Q: The target is a C_GCAxxG_C_C family protein from Chloroflexota.

Target sequence: MLLVVGEHVLGDLEPQCARMATGFAGGLGDTQQEMCGALSGGVLIIGGLLGRTSLDEDDAPALALVTRYRQRFLAEFEHTQCARLREKIVYAPGGPGSCATLVERAATIFLELLAEGAV

Starting nanobody binder, numbered sequentially along its chain: QVQLQESGGGLVQPGGSLRLSCAASGSIFSINLMGWYRQTPGNQRELVATIFSSGLTNYADSLKGRFTISRENAENTVYLQMNSLKPEDTAIYYCKYQEFLPSRGIYAYWGQGTQVTVSS

Backbone model:
Amino acid sequence: MLLVVGEHVLGDLEPQCARMATGFAGGLGDTQQEMCGALSGGVLIIGGLLGRTSLDEDDAPALALVTRYRQRFLAEFEHTQCARLREKIVYAPGGPGSCATLVERAATIFLELLAEGAV
Amino acid sequence: QVQLQESGGGLVQPGGSLRLSCAASGSIFSINLMGWYRQTPGNQRELVATIFSSGLTNYADSLKGRFTISRENAENTVYLQMNSLKPEDTAIYYCKYQEFLPSRGIYAYWGQGTQVTVSS
Repeated sequence: MLLVVGEHVLGDLEPQCARMATGFAGGLGDTQQEMCGALSGGVLIIGGLLGRTSLDEDDAPALALVTRYRQRFLAEFEHTQCARLREKIVYAPGGPGSCATLVERAATIFLELLAEGAV
Repeated sequence: QVQLQESGGGLVQPGGSLRLSCAASGSIFSINLMGWYRQTPGNQRELVATIFSSGLTNYADSLKGRFTISRENAENTVYLQMNSLKPEDTAIYYCKYQEFLPSRGIYAYWGQGTQVTVSS
């Protein structure tokens, strides 16, 4: 999510910014117990677009877009937890057998959200 | 602070082609999204295609394969190549410029629109 979509949305990623995302992989530290990497990846990109560098700056624009992305992610997948998404979608009977399809769909939803803008 | 200049619309026969252009001027941010929307009477504007300053594109599903969006960043100009035009493509086509400002929000600017008419 971040390394592919983020580079195209944000432009060249600073190496430190790219490294900071590593811990979110596999539902946080590959535990599968926390937020899906497709969701956390989108949140990181939104931070790059609208985030702040000091507490004196307004975080509301970033938080608002994050809230909208989370709502759409839940509308599509019903869960945010990596383990639940794997059980209910990825490895369910008839499922794709890998997270790649889920990530691709999440990226599509994310890019559609960005194109809608400040509706 | 951003002005958009659209061109390239007009009348064309079914099966024909048109190329729309939109040049953005003024205070241009490095991370921006340009695109094309269209509107028919009595309907809401609908997405046609968008392109980020990086070149990443997105298309409405129904238009894939017939329409191609591209941009020239040196001139902040976006293009829409429309091929195999059909009567249902008749609409006013609007250019959109959208930028993402850290801690400020998302700001959009719209062109005045250019008419595309597909008729025999």

A: All the structures and binding effects here are computed estimates that experiments would have to confirm.

Q: Does the pair of substitutions I31E and I106K make the binder stick better to the target?

A: No, it makes predicted binding far worse, so the starting design remains the baseline. Binder I31, in CDR1, rests against target L10, while I106, in CDR3, sits among target L50, L65 and G117. The variant cannot be placed on the target with confidence. Charged side chains probably suit these greasy surroundings poorly, though this step cannot separate the two substitutions.

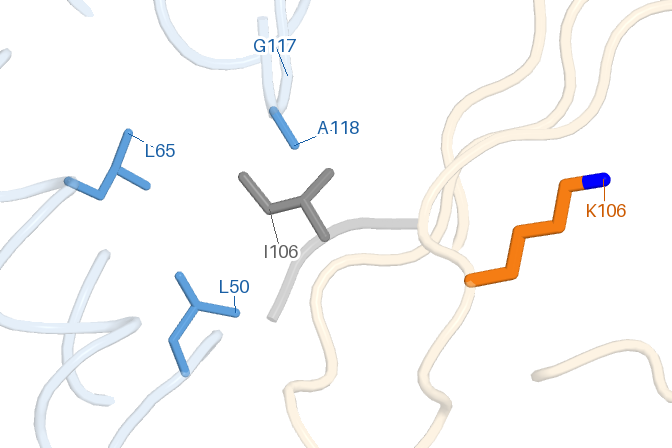
I106K is laid onto the earlier pose, with the old side chain gray, the new one orange and target L50, L65, G117 and A118 blue. Throughout, dashed lines are the polar contacts of just the one model drawn; a bond that most other predictions lack is treated as absent in the text.

Q: Up, down, or flat: binding after L33M?

A: Flat, by prediction, and the baseline keeps leucine. This CDR1 position touches A115 on a target helix whether it holds leucine or methionine. Both are nonpolar and similar in size, so either seems able to cover the small alanine side chain.

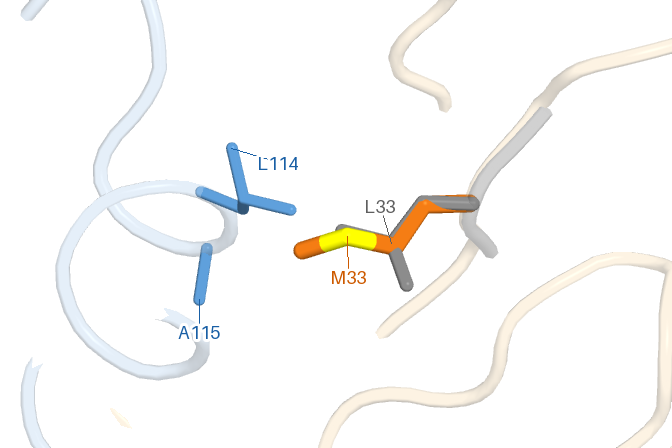
L33M is shown beside target L114 and A115.

Q: Is it true that N58R would leave binding unaffected?

A: No, binding is expected to rise, and N58R joins the baseline. The asparagine in CDR2 only grazes target E112. Arginine forms a salt bridge with that glutamate and also lies against target L111. The gain plausibly comes from its reach, which offers a positive tip to the acid and a hydrocarbon stem to the leucine.

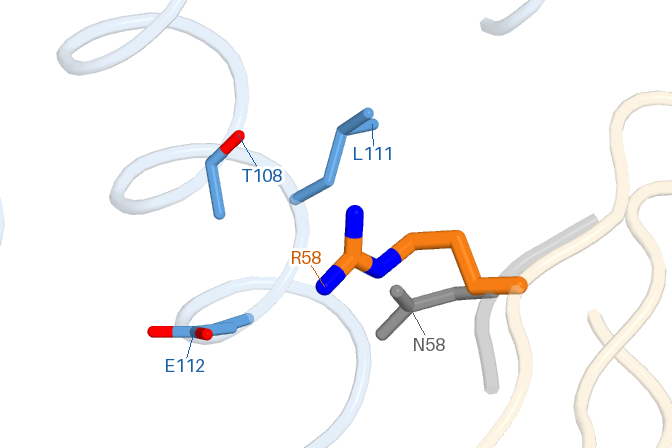
N58R is shown with target T108, L111 and E112.

Q: Tell me whether L56A together with I106L affects binding.

A: It seems to: modelled binding weakens sharply, and neither is kept. In CDR2, binder L56 touches target H8 and L111, but alanine reaches only H8. At binder position 106, leucine retains target L50 and G117 and adds A118. Nearby, binder F100 loses target L50, and binder S103 loses its backbone-to-backbone hydrogen bond with target G51. Thinner CDR2 packing, a disturbed CDR3, or both could be responsible.

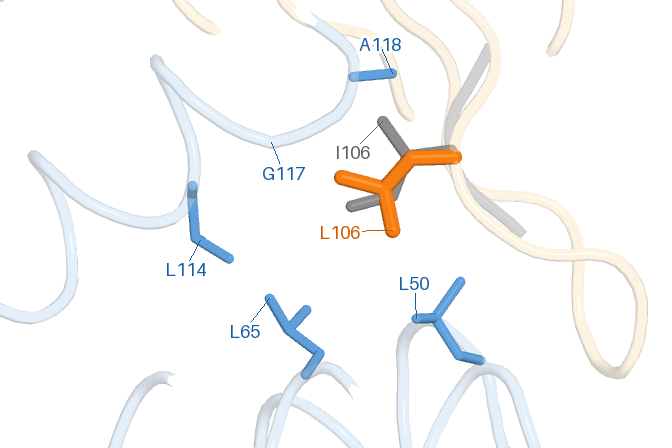
I106L is shown among target L50, L65, L114, G117 and A118.

Q: Does binding get worse or better with I106V?

A: Worse, according to the prediction, so isoleucine stays. In the baseline, binder I106 spans target L50 and G117. Valine has the same branching but one carbon fewer, and it touches only L50. It appears too short to bridge the target helix and the loop opposite.

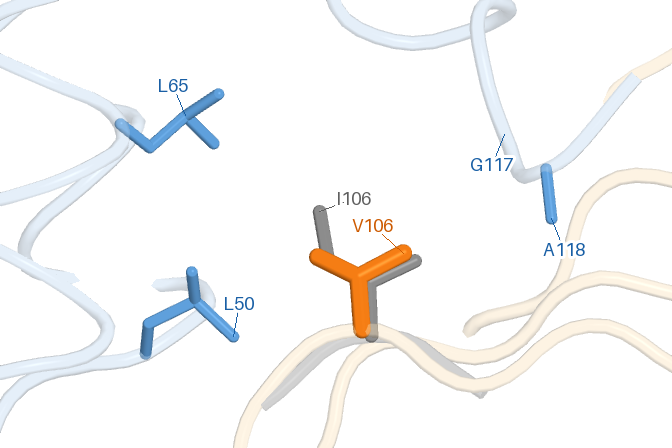
I106V is shown with target L50, L65, G117 and A118.

Q: Assess whether S103V damages binding.

A: It doesn't; computed binding is about the same, and the baseline is unchanged. Binder S103, in CDR3, hydrogen-bonds to the backbone of target L50 and G51 and touches E57. Valine keeps the L50 bond, gives up bonding to G51, and lies against target loop residues R52, E57 and D58. Elsewhere, binder R58 gains packing against target E112, while binder F100 loses target L50. The gains and losses may simply cancel.

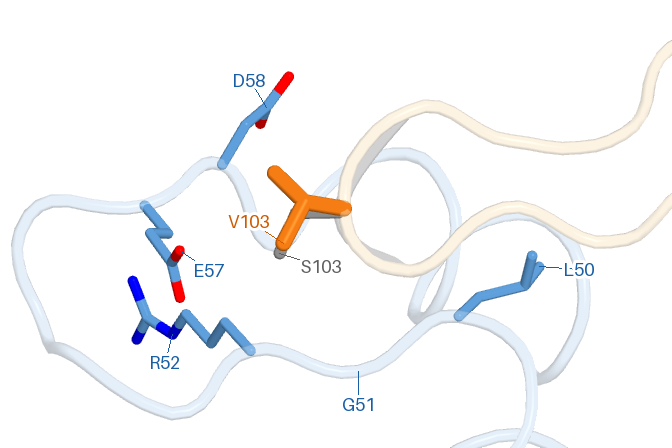
S103V is shown beside target L50, G51, R52, E57 and D58.

Q: Does I106L on its own make the binder stick better?

A: No, it makes predicted binding much worse and is dropped. Leucine keeps target G117 and picks up L65 and A118, but leaves L50. Binder F100 also loses L50, and binder S103 loses its backbone pairing with target L50 and G51. New contacts from binder Q98 to target G117 and binder P102 to target L50 do not compensate. Moving the side chain's branch point seems to reseat CDR3. This substitution could account for the earlier paired loss, leaving the effect of L56A unknown.

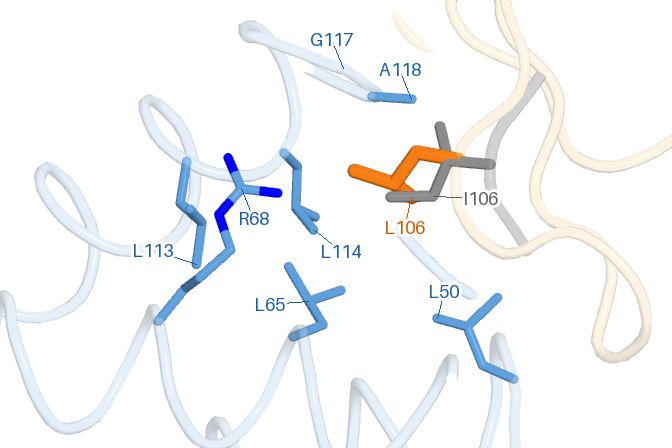
I106L is shown among target L50, L65, R68, L113, L114, G117 and A118.

Q: Up, down, or flat: binding after F52W?

A: Up, in the prediction, and W52 enters the baseline. Phenylalanine and tryptophan at this CDR2 position both rest on the target's helical residues V9 and L114. Since the partners are the same, the contacts alone do not explain the gain. The larger ring may cover that hydrophobic patch more fully.

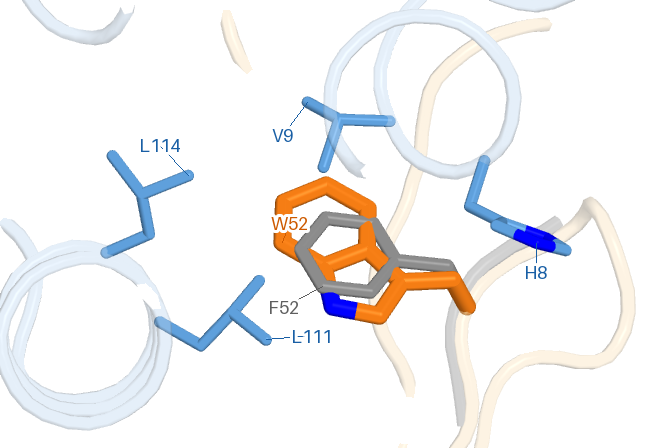
F52W is shown with target H8, V9, L111 and L114.

Q: Is it true that F100M would leave binding unaffected?

A: No, binding is predicted to drop, so F100 stays. This CDR3 phenylalanine nestles against target L49, L50 and L114, and methionine reaches the same leucines. No lost partner accounts for the result, but a broad, rigid ring may fill the space between them better than a slender, flexible chain.

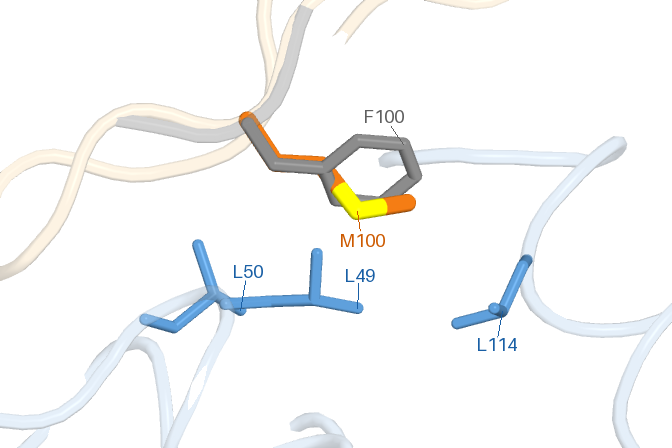
F100M is shown against target L49, L50 and L114.

Q: Tell me whether S54T together with L56F affects binding.

A: It seems to: computed binding improves, and both CDR2 substitutions carry forward. Threonine, like serine, touches target H8 and hydrogen-bonds to its backbone. Phenylalanine, like leucine, contacts target H8 and L111. Meanwhile, binder I31 loses target L10, and binder R58 loses its salt bridge to target E112. An extra methyl group and an aromatic ring may fit more snugly around H8, but neither substitution can be credited separately.

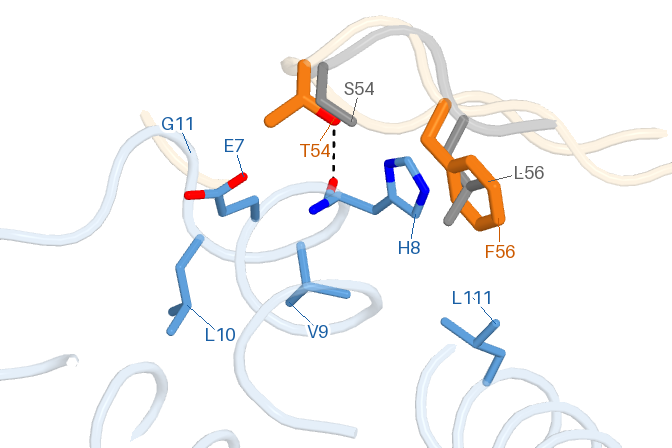
S54T and L56F are shown with target E7, H8, V9, L10, G11 and L111.

Q: Does binding get worse or better with R58F plus L101S?

A: Far worse, as modelled, and the baseline stands. Binder R58 touches target L111, and phenylalanine adds T108 and E112. Binder position 101, in CDR3, only skims target L49 and L50 with either residue. Binder Y37, P102 and I106 also gain contacts, yet binder S103 loses all its hydrogen bonds to target L50 and G51. Perhaps L101 supports the shape of CDR3, though the cost could also come from replacing arginine.

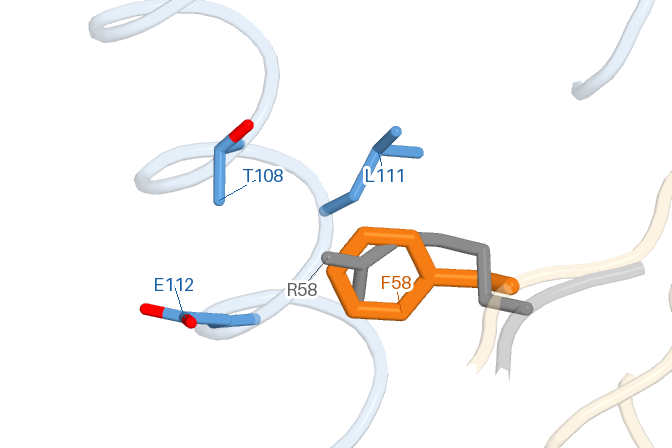
R58F is shown beside target T108, L111 and E112.

Q: Assess whether F100L damages binding.

A: It does; predicted binding suffers badly, and phenylalanine is retained. Leucine still meets target L49 and L50 but no longer reaches L114, and binder S103 slips away from target E57. Methionine keeps L114 at a smaller cost, which suggests that this position needs both the reach and the shape of the ring.

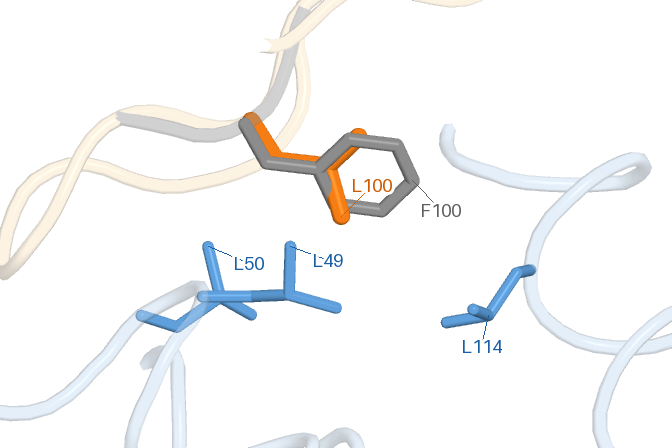
F100L is shown against target L49, L50 and L114.

Q: Does the reversion R58N make the binder stick better?

A: No, it makes modelled binding worse, so arginine stays. Binder R58 leans on target L111, whereas asparagine finds no lasting contact. The salt bridge to target E112 is already absent from this baseline, so arginine's value probably lies at least partly in packing by its long side chain.

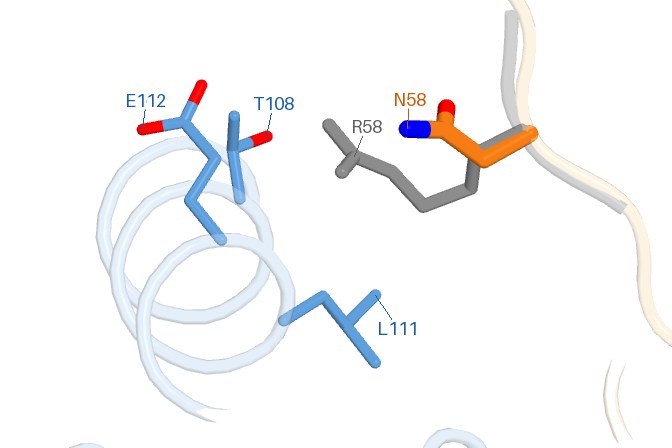
R58N is shown with target T108, L111 and E112.

Q: Up, down, or flat: binding after Q98Y?

A: Down steeply, by prediction, and the baseline keeps glutamine. Binder Q98, in CDR3, hydrogen-bonds to the backbone of target L114. No reliable bound arrangement emerges for the tyrosine variant, so its contacts are unknown. A bulky, rigid ring may be unable to fit where the slimmer amide makes that bond.

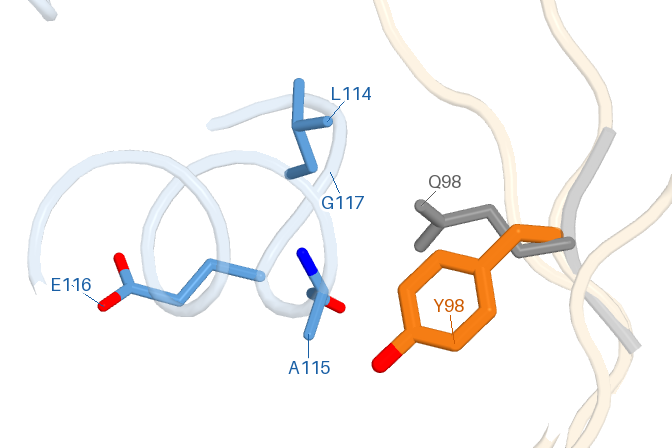
Q98Y is laid onto the earlier pose beside target L114, A115, E116 and G117.

Q: Is it true that F56W with G105L would leave binding unaffected?

A: No, binding is expected to fall a long way, and neither is adopted. Binder F56 rests on target H8 and L111, while binder G105, in CDR3, lightly brushes target L50 and P61. The variant's placement is too uncertain to give new contacts. Tryptophan may be too large, or the loop may need glycine's backbone freedom; this step cannot distinguish the two.

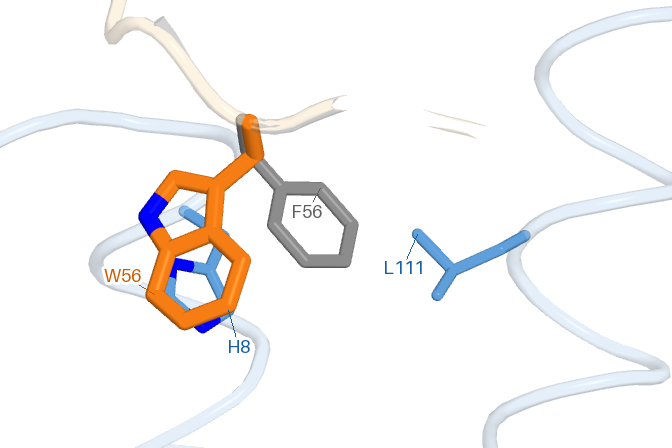
F56W is laid onto the earlier pose beside target H8 and L111.

Q: Tell me whether T54L affects binding.

A: It seems to: predicted binding weakens, so threonine stays. Binder T54 touches target H8 and bonds to its backbone. Leucine gives up both interactions and touches target L10 instead. Serine and threonine each make the bond, so a small side chain with a hydroxyl appears to suit this spot better than a larger hydrophobic one.

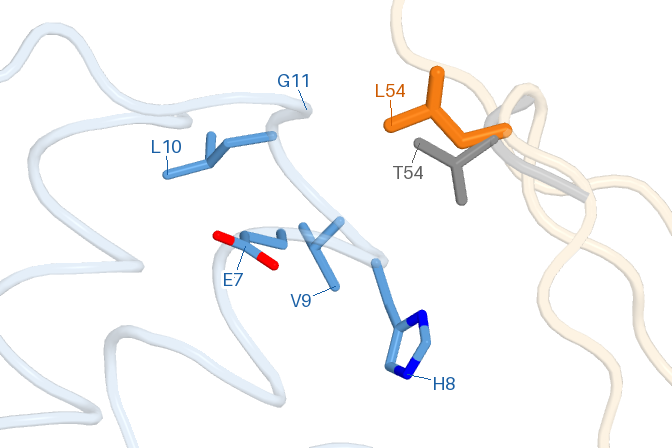
T54L is shown with target E7, H8, V9, L10 and G11.

Q: Which design comes out best overall?

A: The one carrying F52W, S54T, L56F and N58R, all in CDR2. Its predicted binding is far better than the starting design's, and its interface is modelled with confidence.

Its sequence is: QVQLQESGGGLVQPGGSLRLSCAASGSIFSINLMGWYRQTPGNQRELVATIWSTGFTRYADSLKGRFTISRENAENTVYLQMNSLKPEDTAIYYCKYQEFLPSRGIYAYWGQGTQVTVSS

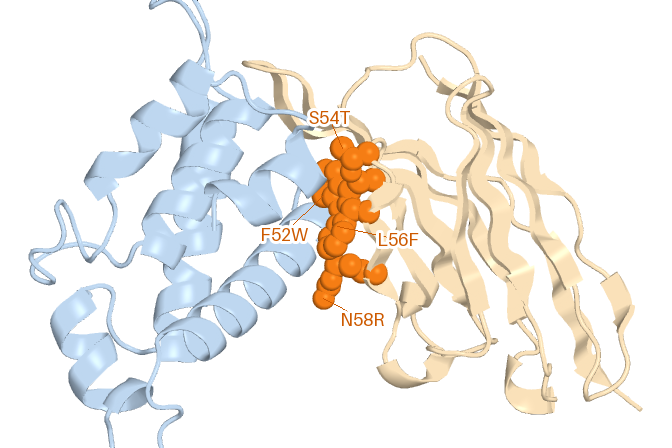
The whole final complex shows the target in pale blue and the binder in pale orange, with the side chains from F52W, S54T, L56F and N58R as orange spheres.

Q: What does this target want from a binder?

A: The predictions favor well-fitted hydrophobic packing on its helices, supported by hydrogen bonds to its backbone. In the binder's CDR2, they favor tryptophan at 52 over target V9 and L114, a small hydroxyl-bearing residue at 54 beside target H8, and arginine at 58 along target L111. Phenylalanine at 56 does well in combination with threonine at 54.

In CDR3, they favor the original residues: glutamine at 98 for the backbone of target L114, phenylalanine at 100 across target L49, L50 and L114, and isoleucine at 106 among target L50, L65 and G117. Binder K96 and S103 add hydrogen bonds to the target backbone. Methionine at 33 and valine at 103 are tolerated without a clear gain.

They disfavor leucine or methionine at binder position 100, leucine or valine at 106, tyrosine at 98, leucine at 54, and the pairing of charges at 31 and 106. Even a conservative swap can be costly in these predictions, and added contacts are no assurance of a gain when CDR3 loses its fit around target L50.